Design review of a nanobody against the minor tail protein

Target sequence, minor tail protein: MKLDTRSATERAKLDIANLWSGGHIGLHTAQWGYKVVEQLFTPDTVYASIAPDNGDLTFYWRGGDRSVHLDLFSDKTCWMAATRPGKRFKHYSRDGEIADWMRDELADFSAAIEAANPNWREQEL

Starting nanobody, numbered sequentially along the chain like the target: EVQLLESGGGLVQPGGSLRLSCAASGFTFTTLAMSWVRQAPGKGPEWVSGINASGGSTYYADSVKGRFTISRDNSKNTLYLQMNSLRAEDTAVYYCAKLVYDSSIGDLFEYRGQGTLVTVSS

Backbone model:
């Protein structure tokens, strides 16, 4: 078993660069993705699944009955939705600013995953 | 200092072949995805092909798929583009490219070399 010690930030940046090199996203979307990762992710952020969506960029987190979904659009707007026990939450933002509530949602998700699976960083590459 | 040096361009007849090289220095080549981008006279840049850091995954624009092959030799810090069945519309300056994150200004940039000219003409 080979452990990946890279942070969620480092993994996301690598995934974004790979999507750019593969022609799945353009430079403007890659720039927006890096900016969002720098402004949103912390050392405690759980690894995201990252995929292109018709030239846009989608981040997805799932753990048990919790999820966070973040879409980044080429016009440098974004949209975030989250679900968690006792609450379903959807929010839409059309500006290029990462708001404190987005940070709070992702921090809450990451804390819940840490509590349920403190070894999440030890997942295989 | 970071450098990307493209070579291998030239004048070739339609149906011909060329192999482009991109010599990389001043950074850790083996950890970075790379791409080829071309710019025809009077047009904007066009993504041509990309390759992941290990060379295990390769990608092509529809306009070149089946004719061009991207590869890398990580022991030589060199990226390649083998171009076969060349057409007049492939005439362009070809650049190898990478992404560079500049933390001092907080933004991501495309860095590319000076390019190598490919002219396909009968």
């Amino acid at each position: 078993m080979k452990l990946d010690t890279r942070s969620a930030t480092e993994r996301a940046k690598l995934d974004i660069a790979n999507l750019w090199s593969g022609g799945h996203i353009g430079l403007h979307t890659a720039q927006w993705g890096y900016k969002v990762v720098e402004q949103l992710f912390t050392p405690d952020t759980v690894y995201a699944s990252i995929a292109p969506d018709n030239g846009d960029l989608t981040f997805y987190w799932r753990g048990g009955d919790r999820s966070v979904h973040l879409d980044l659009f080429s016009d440098k707007t974004c949209w975030m939705a989250a679900t968690r026990p006792g609450k379903r939450f959807k929010h839409y933002s059309r500006d290029g600013e990462i708001a404190d509530w987005m940070r709070d949602e992702l921090a809450d998700f990451s804390a819940a995953i840490e509590a349920a699976n403190p070894n999440w960083r030890e997942q295989e590459l | 200092e970071v450098q990307l040096l493209e070579s291998g361009g030239g004048l070739v007849q339609p149906g011909g072949s060329l192999r482009l090289s991109c010599a990389a220095s001043g950074f850790t080549f083996t950890t970075l995805a790379m791409s080829w981008v071309r710019q025809a006279p009077g047009k904007g840049p066009e993504w041509v092909s990309g390759i992941n850091a290990s060379g295990g995954s390769t990608y092509y624009a529809d306009s070149v798929k089946g004719r061009f092959t991207i590869s890398r030799d990580n022991s030589k810090n060199t990226l390649y583009l083998q171009m076969n069945s060349l057409r007049a519309e492939d005439t362009a300056v070809y650049y190898c490219a990478k992404l560079v994150y500049d933390s001092s200004i907080g933004d991501l940039f495309e860095y590319r070399g000076q390019g190598t000219l490919v002219t396909v003409s009968s």

All structures and binding changes described here were predicted by computation, and none was confirmed by measurement.

Step 1 made Leu99→Ile in the binder's CDR3. The starting design could not be placed reliably on the target, so the leucine's contacts were unknown. With this mutation, the predicted association seemed to deteriorate. The variant could not be placed either, leaving no contacts to explain the loss, and the starting design remained the current lead.

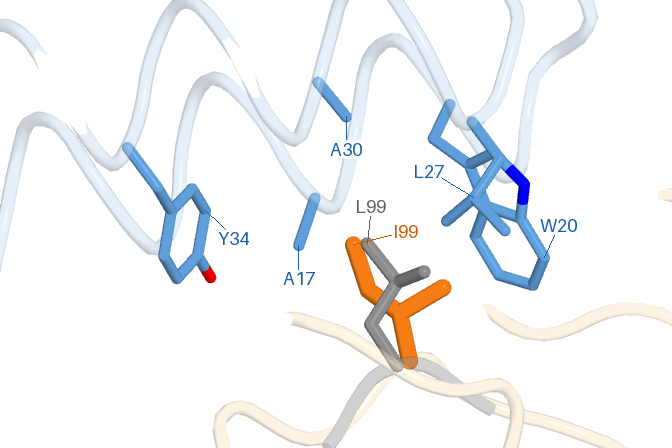
Leu99→Ile, with the old side chain in gray, the new one in orange, and target residues Ala17, Trp20, Leu27, Ala30 and Tyr34 in blue. These views use one predicted model apiece and draw its polar contacts as dashes; some don't hold up in repeat predictions, and the text doesn't count them.

Step 2 made Phe109→Ser, also in CDR3, where the phenylalanine's contacts were likewise unknown. The predicted binding outlook was positive, and the variant became the current lead. The binder now had a defined placement, with Ser109 just grazing target Leu27. So slight a contact suggested that removing the bulky ring mattered more than anything the serine added.

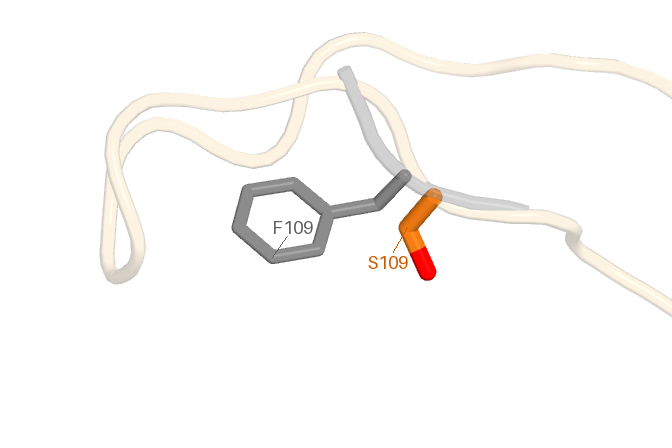
Phe109→Ser, with no target residue close enough to be drawn.

Step 3 tried Leu99→Val. In the current lead, this leucine rested against target Ala17 and Trp20. Introducing valine gave much looser predicted binding, and the binder lost its defined placement. Valine is shorter and branches next to the backbone, so it may have been unable to fill the same space.

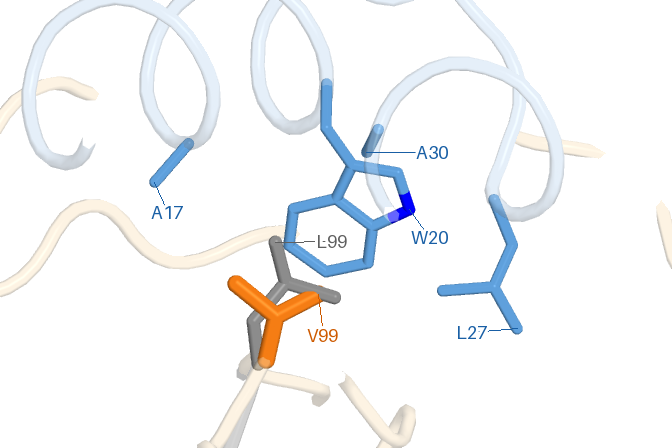
Leu99→Val beside target Ala17, Trp20, Leu27 and Ala30.

Step 4, Leu99→Trp, put a large aromatic ring where the leucine met target Ala17 and Trp20. The modelled association seemed to deteriorate sharply. No dependable complex emerged, but crowding was a plausible cause, and more hydrophobic surface was apparently no substitute for a matching shape.

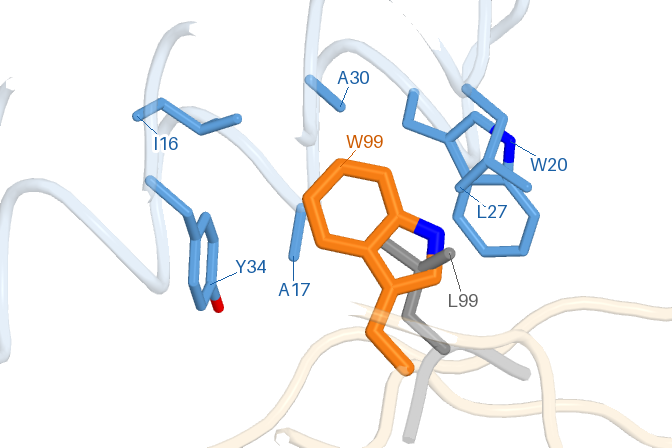
Leu99→Trp among target Ile16, Ala17, Trp20, Leu27, Ala30 and Tyr34.

Step 5, Leu99→Asn, offered target Ala17 and Trp20 a polar side chain of roughly the leucine's shape. The computed binding outlook was strongly negative, and the binder's position became uncertain. An amide gives up hydrogen bonds to water when buried, and this largely nonpolar patch probably offered little in return.

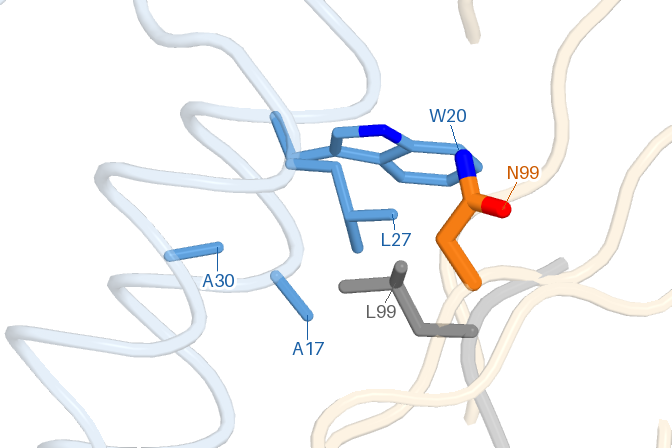
Leu99→Asn, laid onto the earlier design's pose, with target Ala17, Trp20, Leu27 and Ala30.

Step 6 combined Leu99→Phe + Ser109→Val. The leucine lay against target Ala17 and Trp20, while the serine only brushed target Leu27. With both introduced, binding was predicted to be much looser, and no reliable placement remained. The loss could not be assigned to either mutation, although it resembled the other replacements of Leu99.

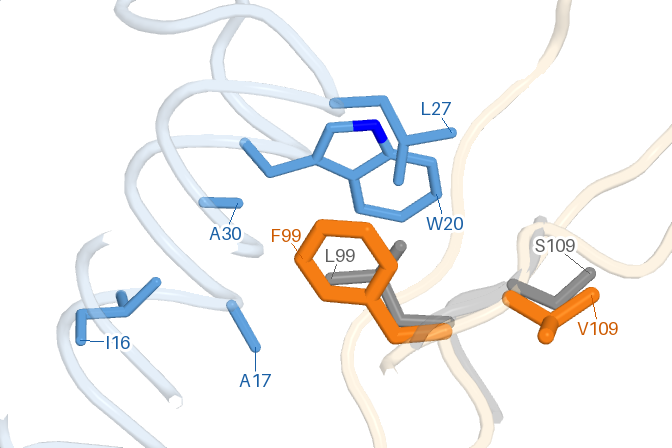
Leu99→Phe + Ser109→Val near target Ile16, Ala17, Trp20, Leu27 and Ala30.

Step 7 made Thr31→Met + Glu110→Ala. Thr31 in CDR1 had a marginal contact with target Leu14, and Glu110 in CDR3 lay against target Trp20. The predicted association seemed to deteriorate greatly, and the new contacts could not be established. Losing the glutamate's contact with the tryptophan was one possible reason, but neither mutation was tested alone.

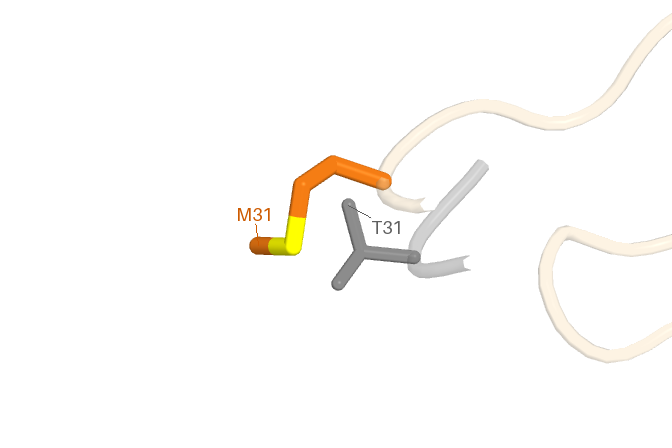
Thr31→Met, with no target residue near enough to appear.

Step 8, Leu99→Asp, placed a negative charge where the leucine touched target Ala17 and Trp20. The binding outlook was computed to be strongly negative, with no trustworthy arrangement of the two chains. Burying a carboxylate without a compensating partner is costly, which probably made aspartate a poor match for this patch.

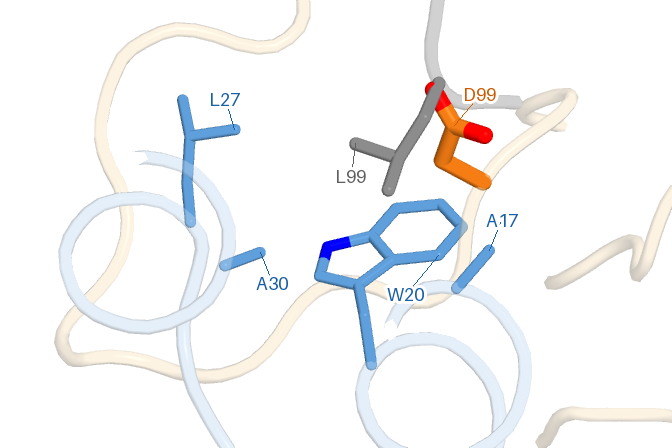
Leu99→Asp, overlaid on the earlier design's pose, with target Ala17, Trp20, Leu27 and Ala30.

Step 9 made Asn52→Ser + Ser57→Thr in CDR2. Asn52 lightly touched target Asn18, and Ser57 had no consistent partner. Introducing the pair gave tighter predicted binding, and both joined Ser109 in the current lead. Ser52 kept the light touch and Thr57 still made no regular contact, so the contacts neither explained the gain nor showed which mutation supplied it.

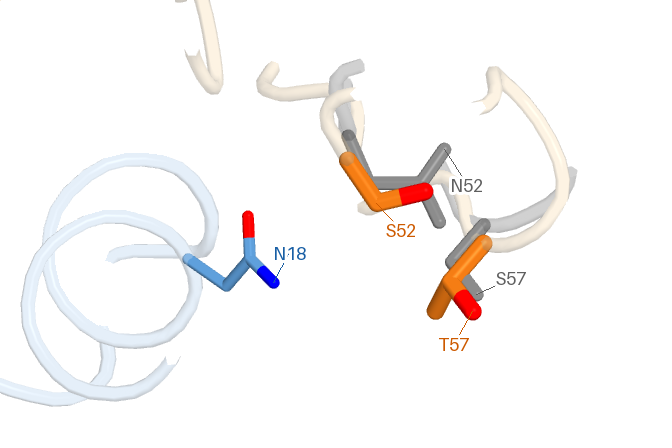
Asn52→Ser + Ser57→Thr with target Asn18.

Step 10 tried Gly56→Ser at a CDR2 position with no lasting target contact. The modelled association seemed to hold. The serine found no partner either, which probably explained the lack of effect, and the current lead kept its glycine.

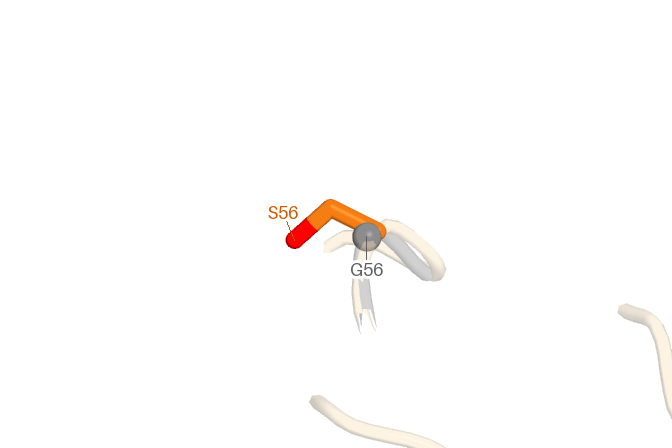
Gly56→Ser, with no target residue within drawing distance.

Step 11 made Met34→Asp in the binder's CDR1, where the methionine only skimmed target Ser21. The predicted binding outlook was strongly positive, and Asp34 was carried into the current lead. The aspartate itself made only faint contact with target Trp20 and Ser21. However, binder Ala33 exchanged its contact with target Asn18 for contacts with Trp20 and Ser21, and binder Tyr59 also came against Ser21. The benefit was therefore probably indirect. Position 34 usually points into a nanobody's core, so the change may have reseated the neighbouring loops, though a charge there could also cost folding stability.

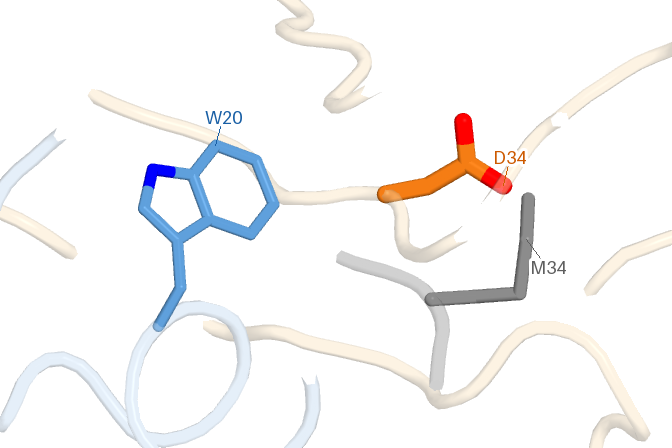
Met34→Asp with target Trp20.

Step 12 paired Gly56→Ser + Val100→Thr, in CDR2 and CDR3 respectively. Neither original residue engaged the target consistently. With both introduced, predicted binding stayed about level. Neither new hydroxyl group found a regular target partner, consistent with positions outside the contact surface, and the pair was not retained.

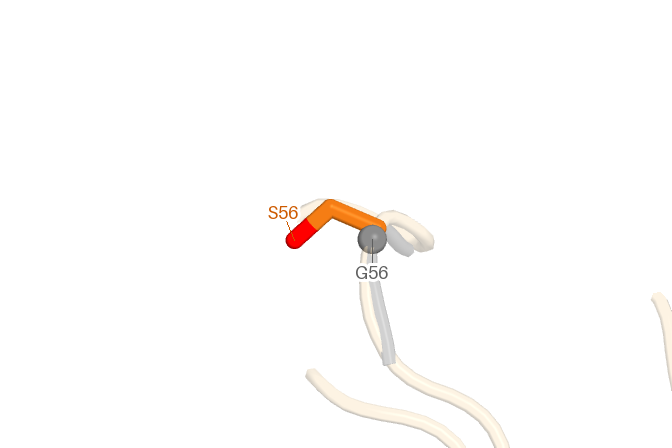
The Gly56→Ser mutation of this pair, with no target residue close enough to show.

Step 13 applied Gly56→Ser alone to the current lead, in which the glycine still had no stable target contact. The computed association seemed to hold, and the serine again stayed unengaged. The position appeared indifferent to this swap with or without Asp34, and glycine stayed.

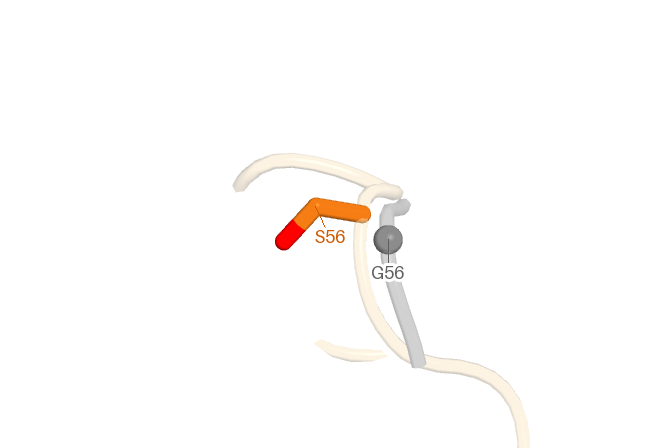
Gly56→Ser, with no target residue near enough to be included.

Step 14 made Ala33→Gln + Gly50→Thr. Ala33 in CDR1 sat against target Trp20 and Ser21, and Gly50 in CDR2 just reached Ser21. The predicted binding outlook was strongly negative, and the variant could not be positioned with confidence. Both mutations enlarged small residues close to the target, so crowding was a reasonable inference, though either or both could have been responsible.

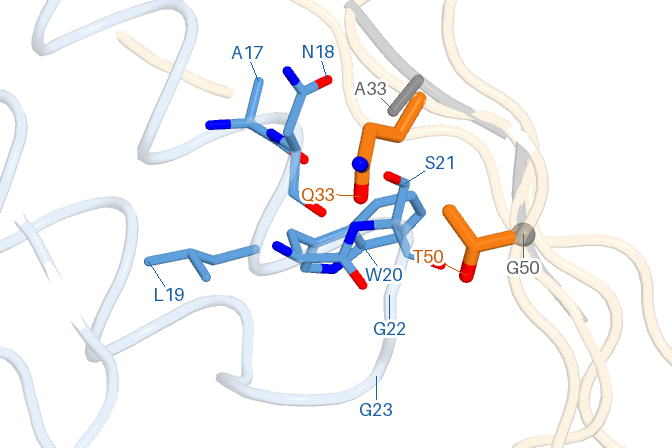
Ala33→Gln + Gly50→Thr, laid onto the earlier design's pose, with target residues Ala17 through Gly23.

Step 15 made Leu99→Asn in the current lead, where the leucine still met target Ala17 and Trp20. Introducing it gave much looser predicted binding. This time the complex could be examined: Asn99 kept contact with Trp20 but lost Ala17. Binder Ala33, Ser35 and Ala97 also lost their packing against Trp20, while binder Leu108 gained it. The leucine thus appeared to support the wider fit around the tryptophan as well as making its own contacts.

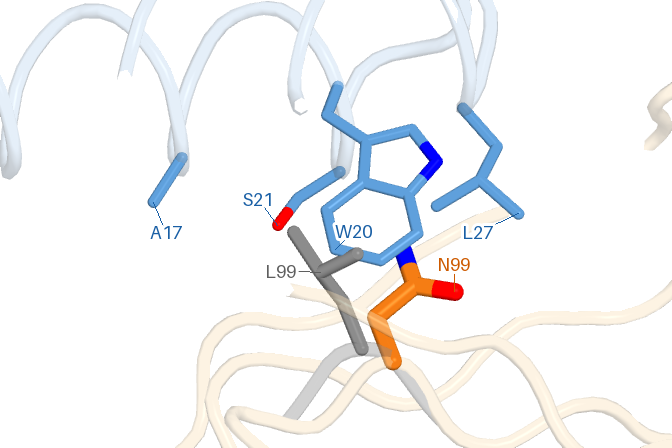
Leu99→Asn with target Ala17, Trp20, Ser21 and Leu27.

Step 16 made Leu108→Ile in CDR3. The leucine lay along target Ala30, Gln31 and Tyr34, and its backbone hydrogen-bonded to Gln31. The predicted association seemed to hold, and the current lead was unchanged. Isoleucine preserved those interactions and added target Leu27, but binder Ala33 lost its packing with target Ser21, as did binder Tyr101 with target Tyr34. The gain and the losses may have cancelled out.

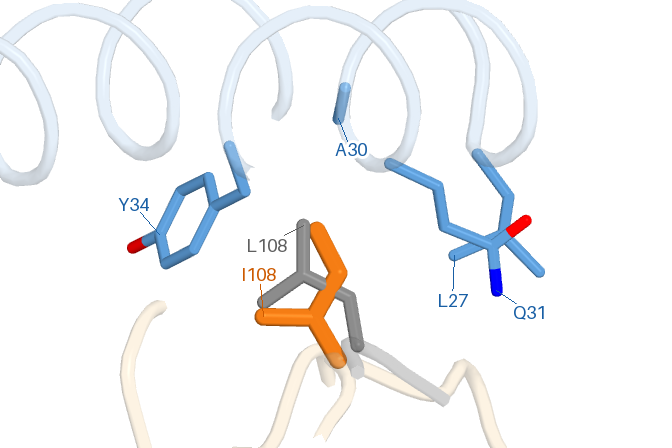
Leu108→Ile against target Leu27, Ala30, Gln31 and Tyr34.

The best design overall came from step 11 and carried Met34→Asp + Asn52→Ser + Ser57→Thr + Phe109→Ser. It was predicted to bind far better than the starting nanobody, with moderate confidence in the modelled interface.

Final sequence: EVQLLESGGGLVQPGGSLRLSCAASGFTFTTLADSWVRQAPGKGPEWVSGISASGGTTYYADSVKGRFTISRDNSKNTLYLQMNSLRAEDTAVYYCAKLVYDSSIGDLSEYRGQGTLVTVSS

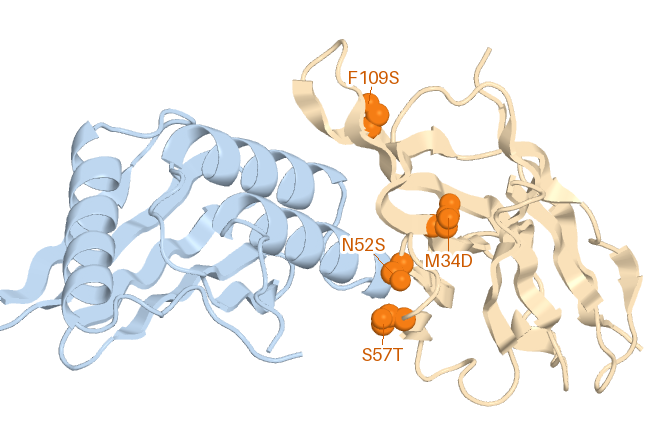
The whole final complex, with the target in pale blue, the binder in pale orange and the side chains that differ from the start as orange spheres.

The predictions favored a binder fitted closely around Trp20 on a mostly helical patch of the target. Binder Ala33, Ser35, Ala97 and Leu99 surrounded that residue, while Glu110 hydrogen-bonded to it and also lay against target Leu27. Framework Trp47 hydrogen-bonded to the backbone of target Ser21 and covered Gly22 and Gly23, with binder Tyr59 against Ser21 and Gly22. Further along, binder Tyr101, Asp107 and Leu108 between them engaged target Ala30, Gln31 and Tyr34. Several of these binder residues were never varied, so their roles rested on the modelled structure alone.

The favored side chains were leucine at 99, leucine or isoleucine at 108, serine over phenylalanine at 109, aspartate over methionine at 34, and Ser52 with Thr57. The gains all came from positions with little or no direct contact, while the swaps at 56 and 100 made little difference. Paired mutations suggested, less firmly, keeping 33 and 50 small and retaining glutamate at 110. Above all, the predictions argued against replacing Leu99, where smaller, differently branched, aromatic, polar and charged side chains all fared worse.